# Fitting a minibinder to an ArsR family regulator

The target is a DNA-binding transcriptional regulator of the ArsR family, from Alphaproteobacteria. Its site combines a largely helical stretch near the start of the chain with helices and loops near the end, and the binder, 93 residues long, meets it with two helices. Every effect on binding described here, like every structure, is computed rather than measured.

Target: MDTNEAIEAFGALSHPGRIAIFRLLVAAGPEGLAAGRIGEQLGQKQNTTSVNLSVLERSGLVSSQRDGRQVIYWANFEAVGGLVAFLLEDCCGSRSEACAPVAEILARPSIPQTEPVC

Starting binder: SPELEQELEAVEDLIEETKAHQAFLPQFFADAIASLSRAIAARVPSPRGAARLIQHVTNFLLDIEEAIKQQLKQDLKDARRRHRRVKRAIAAQ

Computed backbone of the complex, before any changes:
Amino acid sequence: MDTNEAIEAFGALSHPGRIAIFRLLVAAGPEGLAAGRIGEQLGQKQNTTSVNLSVLERSGLVSSQRDGRQVIYWANFEAVGGLVAFLLEDCCGSRSEACAPVAEILARPSIPQTEPVC
Amino acid sequence: SPELEQELEAVEDLIEETKAHQAFLPQFFADAIASLSRAIAARVPSPRGAARLIQHVTNFLLDIEEAIKQQLKQDLKDARRRHRRVKRAIAAQ
Repeated sequence: MDTNEAIEAFGALSHPGRIAIFRLLVAAGPEGLAAGRIGEQLGQKQNTTSVNLSVLERSGLVSSQRDGRQVIYWANFEAVGGLVAFLLEDCCGSRSEACAPVAEILARPSIPQTEPVC
Repeated sequence: SPELEQELEAVEDLIEETKAHQAFLPQFFADAIASLSRAIAARVPSPRGAARLIQHVTNFLLDIEEAIKQQLKQDLKDARRRHRRVKRAIAAQ
């Protein structure tokens, strides 16, 4: 991974609609979700969801496969691992122990959500 | 023309999404930096080692944020130019 690839990945994630999609796909796991389900769950227009999924897929953070008339999307954890490795590479050199806590945090795909107060 | 109306909707959606991205960008990076700084401070036993790693990660993420910010400024400028072109084309019908 290089700096331009990192810019693309963070660019994809730093949009509110796209981070919401990414978190949903992380939660769905390797089974993934169809595009229609994603838009439905997030209250996004179908064309907005399609554009955001395309951006996430081009960045490598999401993968897809056709399943009949549907396209199924899932989070690409290898790409997340690559992004984490890129962040740590220059800082750590050969000393992975000092950077292990950062790698552990970045491997968690969603930030813990604060539950609404009733 | 149906093609021009479809293009108008597409470019208006693009402008809205670009503005949402711009508005969210600072909070996304501030949260990422804060979370990583806390994790590093809690797990790296050397105070000087923790400070160096926090500074490195912070500088890296701020450089990434700046690059994205500049891309979004250009994207919005381009989208607004396209929007004016489409509107003029519709008015000329």

Each design alters the parent sequence, meaning the best so far, and is compared with it. Residues belong to the binder unless marked as the target's.

## The first helix and the surface around target H15

What does E17S/A39Q do to the interaction? Nothing notable; the predicted interaction holds. Serine keeps the glutamate's hydrogen bonds to target H15, including one through the backbone. A39 only grazes target I105, and glutamine finds no lasting partner. The parent sequence stays.

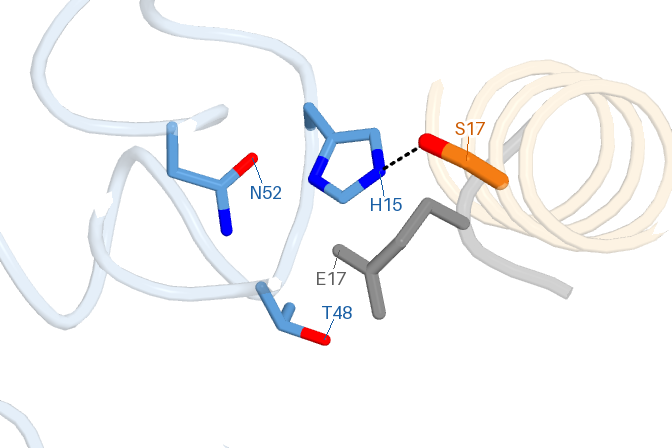
E17S beside target H15, T48 and N52, with the old side chain gray, the new one orange and target residues blue. These views use one predicted model apiece and draw its polar contacts as dashes; the text counts only contacts that most of the models share.

In the model, does E17S/F24H tighten or loosen the complex? It loosens it. S17 again bonds to target H15, but where F24 lies across target S14, H15, P16 and I19, the smaller, more polar histidine reaches only the proline. That lost coverage may be the cost in this parent sequence.

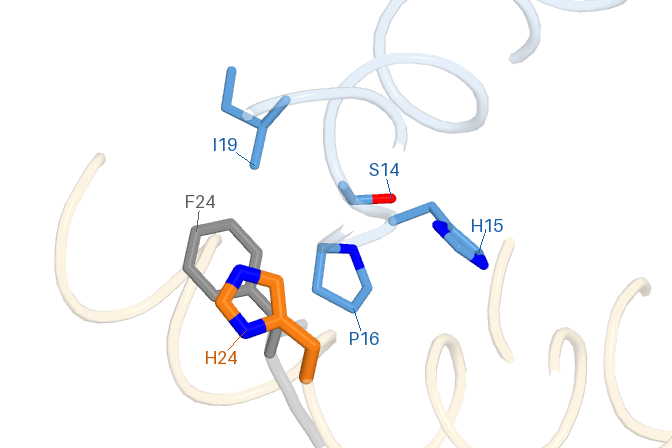
F24H with target S14, H15, P16 and I19.

E9K: keep or toss? Toss; predicted binding worsens sharply. E9 just brushes target K45, and K9 has no steady contact. So light a touch hardly explains the loss, though replacing a negative charge with a positive one near a lysine could turn attraction into repulsion.

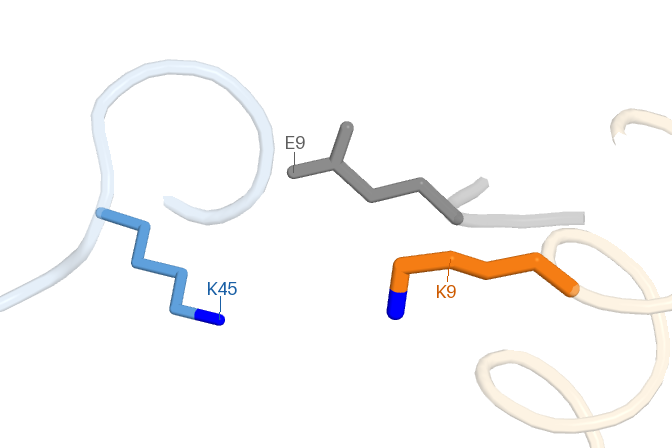
E9K near target K45.

What does F28L/I68M do to the interaction? It is predicted to loosen it greatly, leaving no reliable placement for the binder. In the parent sequence, F28 rests on target F10, L13 and S14, while I68, from the second helix, meets target F10 and G11. Both replacements are hydrophobic, so shape probably matters here, but we cannot divide the blame.

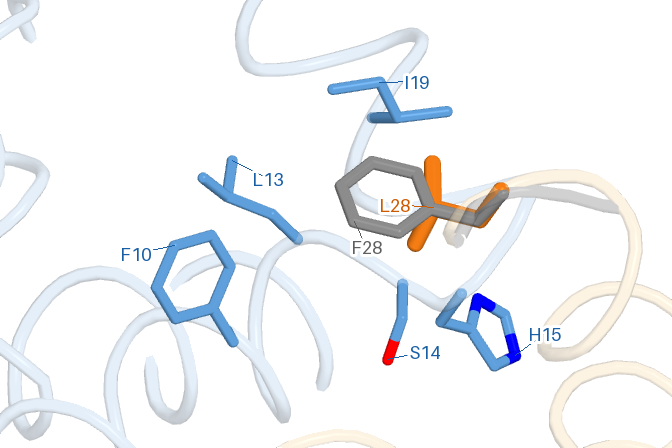
F28L, overlaid on the parent's pose, with target F10, L13, S14, H15 and I19.

Does F24I tighten or loosen the modelled complex? It loosens it severely, and the binder's position becomes uncertain. This time a single change is responsible. Isoleucine is nonpolar too, but it branches next to the backbone and presumably cannot reproduce the flat ring's fit against target S14, H15, P16 and I19.

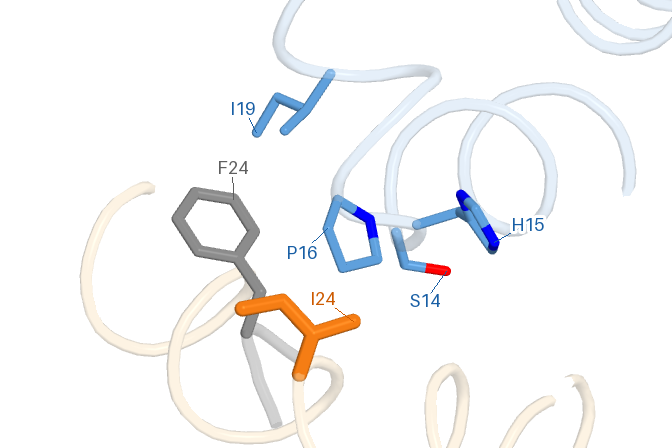
F24I with target S14, H15, P16 and I19.

Would you keep or toss H21I/R43Y/V44I? Toss; computed binding is far worse, with no trustworthy arrangement to inspect. H21 nestles against target G11, S14 and H15, hydrogen bonding to the target's G11 backbone, S14 and R18. An isoleucine side chain cannot make such bonds. That is a plausible cause, although R43, against target P101, and the loop residue V44, grazing target A98, change too.

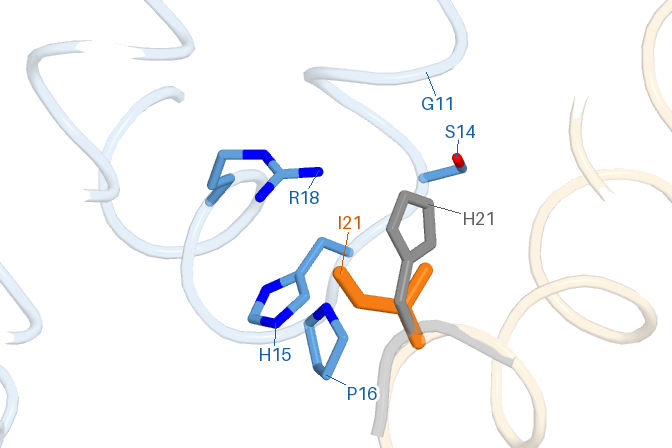
H21I, overlaid on the parent's pose, with target G11, S14, H15 and R18.

What does E17S do by itself? It tightens the predicted interaction, and this design becomes the parent sequence. Glutamate and serine make the same kinds of hydrogen bond to target H15, so the contacts do not explain the gain. The comparison does suggest that A39Q offsets the benefit when the two come together.

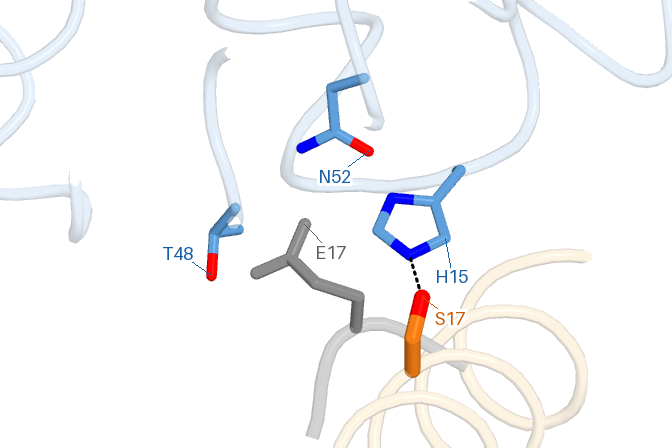
E17S with target H15, T48 and N52.

## Across the two-helix face

Does F24V/D31Y/V57Q tighten or loosen the computed complex? It loosens it greatly, and no dependable pose emerges. Valine removes the ring beside target P16 and I19, while glutamine puts a polar group where V57 leans on target L87. D31 has no regular contact to lose. The result echoes F24I, though any of these changes could contribute.

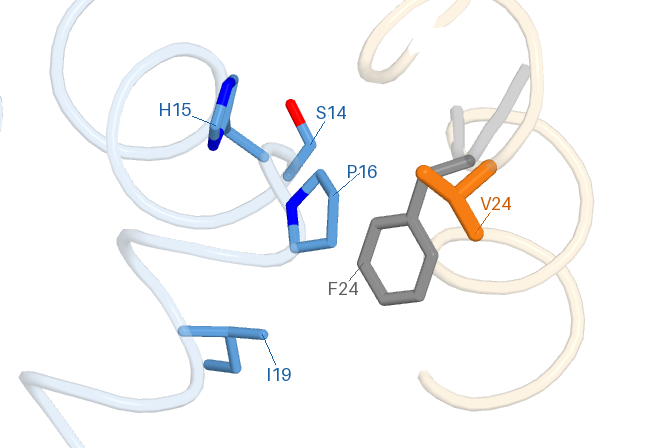
F24V, superposed on the parent's pose, with target S14, H15, P16 and I19.

F24W/R43V/A67G: keep or toss? Toss; predicted binding falls steeply, and the binder cannot be placed with confidence. Tryptophan may be too bulky for the spot F24 fills. But this design also shortens R43, now resting on target I105, and removes A67's methyl group from target I7, introducing a glycine that could destabilize the helix.

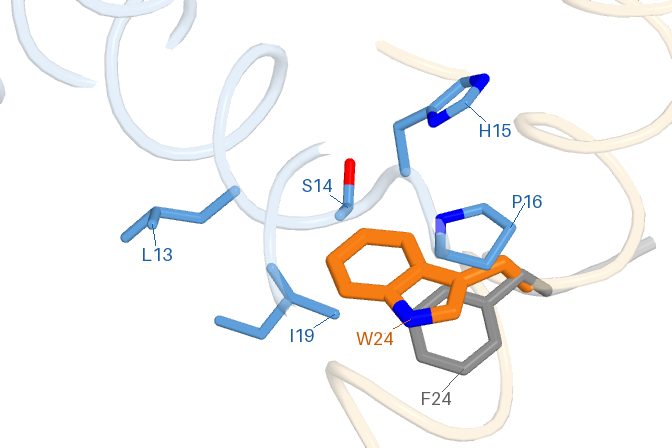
F24W, superposed on the parent's pose, with target L13, S14, H15, P16 and I19.

What does A20E/F24Y/A39L do to the interaction? It tightens it in the model, and all three changes enter the parent sequence. Tyrosine preserves the ring's contacts with target S14, H15, P16 and I19. A20 skims target P16, and E20 skims target H15 as well. Position 39 has no steady contact before or after, and V57 slips off target L87. Nothing here clearly accounts for the gain or singles out one change.

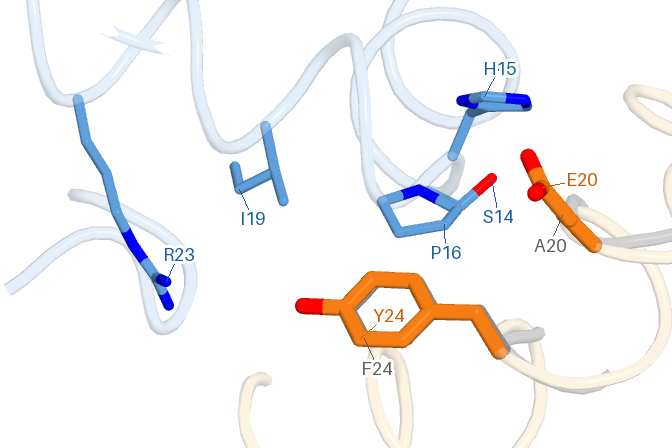
F24Y and A20E with target S14, H15, P16, I19 and R23.

Does H21F/F29L tighten or loosen the modelled complex? It loosens it drastically, leaving the pose unresolved. Phenylalanine offers a ring but lacks the nitrogens that let H21 bond to the target's G11 backbone and S14. Meanwhile, leucine replaces the aromatic F29 against target F10. Either loss could matter.

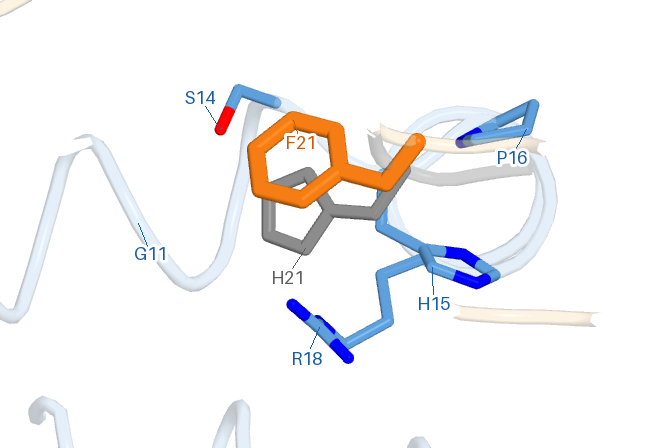
H21F, laid over the parent's pose, with target G11, S14, H15 and R18.

Should we keep or toss H21L/I40W/R52I? Toss; binding is expected to be far weaker, and the model gives no convincing placement. In the parent sequence, I40 has no stable target contact and R52 only grazes target A98. Suspicion therefore falls on losing H21's hydrogen bonds, although the other changes could disturb the binder's own fold.

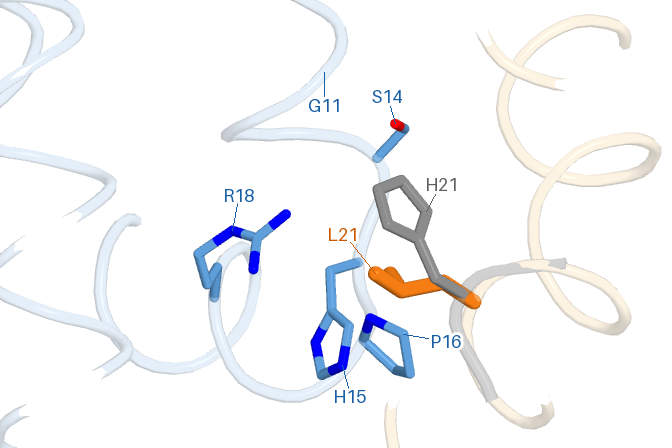
H21L, laid over the parent's pose, with target G11, S14, H15 and R18.

What does S17A/E20I do to the interaction? It greatly loosens the predicted interaction. Alanine retains the backbone hydrogen bond with target H15 but loses the other one. I20 presses on target H15 and P16, which E20 merely skims, and farther away L53 leaves target L88. The added packing may be poor compensation for losing a hydroxyl and a charge, but neither change is tested alone.

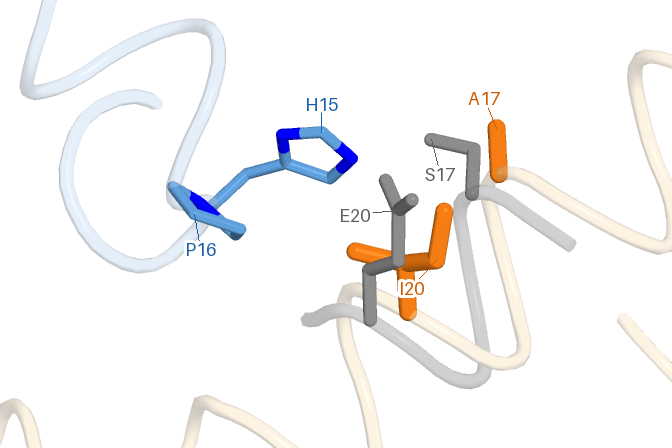
E20I and S17A with target H15 and P16.

## Around target L87 and P16

Does S35L/F60K tighten or loosen the computed complex? It tightens it, and both changes join the parent sequence. L35 reaches target T114, where serine has no steady contact. F60 lies against target F86, L87 and D90; lysine still meets that leucine and hydrogen bonds to the backbone of target F86 and E89, as suits a long carbon chain with a charged tip. H56 also gains bonds to the backbone of target L87 and E89, and V57 returns to target L87. The credit belongs to the pair.

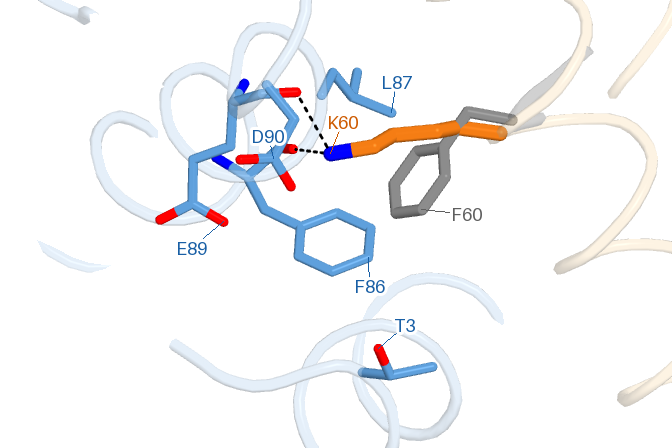
F60K with target T3, F86, L87, E89 and D90.

E20A/Y24H/A67E: keep or toss? Either; predicted binding is about the same, so the parent sequence stays. H24 keeps only target P16 of the tyrosine's partners, A20 just grazes that proline, E67 meets target I7 as alanine does, and I64 loses target F86. Histidine at 24 is thus tolerated in this company, unlike in E17S/F24H, and the contacts do not say why.

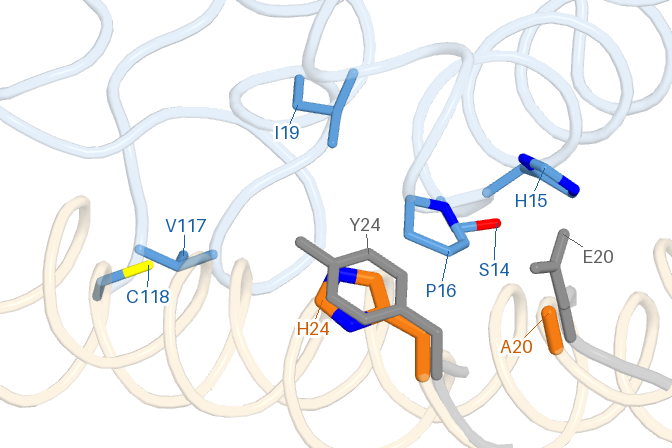
Y24H and E20A with target S14, H15, P16, I19, V117 and C118.

What does V57A/K60A do to the interaction? Nothing notable; the modelled interaction holds, and the parent sequence is retained. Both alanines only brush target L87, and K60's hydrogen bonds vanish, as do H56's bond to target E89 and L53's contact with target L88. These contacts appear dispensable, which cautions against attributing the S35L/F60K gain to the lysine's bonds.

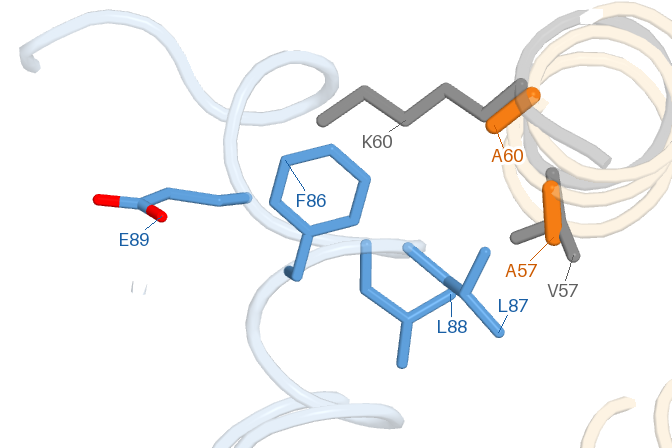
K60A and V57A with target F86, L87, L88 and E89.

## The whole interface

The best design carries E17S/A20E/F24Y/S35L/A39L/F60K. It is predicted to bind far better than the start, with a confidently modelled interface.

Final binder: SPELEQELEAVEDLIESTKEHQAYLPQFFADAIALLSRLIAARVPSPRGAARLIQHVTNKLLDIEEAIKQQLKQDLKDARRRHRRVKRAIAAQ

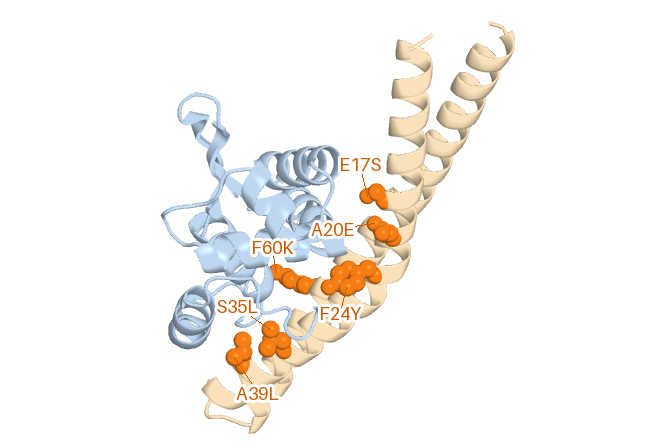
The final complex, with the target pale blue, the binder pale orange and side chains that differ from the start as orange spheres.

So what does this target want? Around its G11 to I19 stretch, the predictions favor serine at binder position 17, a hydrogen-bonding histidine at 21, and tyrosine or phenylalanine at 24, where histidine gives mixed results. Around target F10, they favor retaining the hydrophobic set of F28, F29, L61, I64 and I68. The evidence for H21 and this set comes from combined changes or contacts alone. Near target L87 there is more freedom: leucine at 35 with lysine at 60 is favored, yet alanines at 57 and 60 serve about as well.

The predictions most directly disfavor lysine at 9, near target K45, and isoleucine at 24. With less certainty about the individual changes, they also argue against valine or tryptophan at 24, nonpolar replacements at 21, leucine at 28 or 29, and alanine at 17 paired with isoleucine at 20.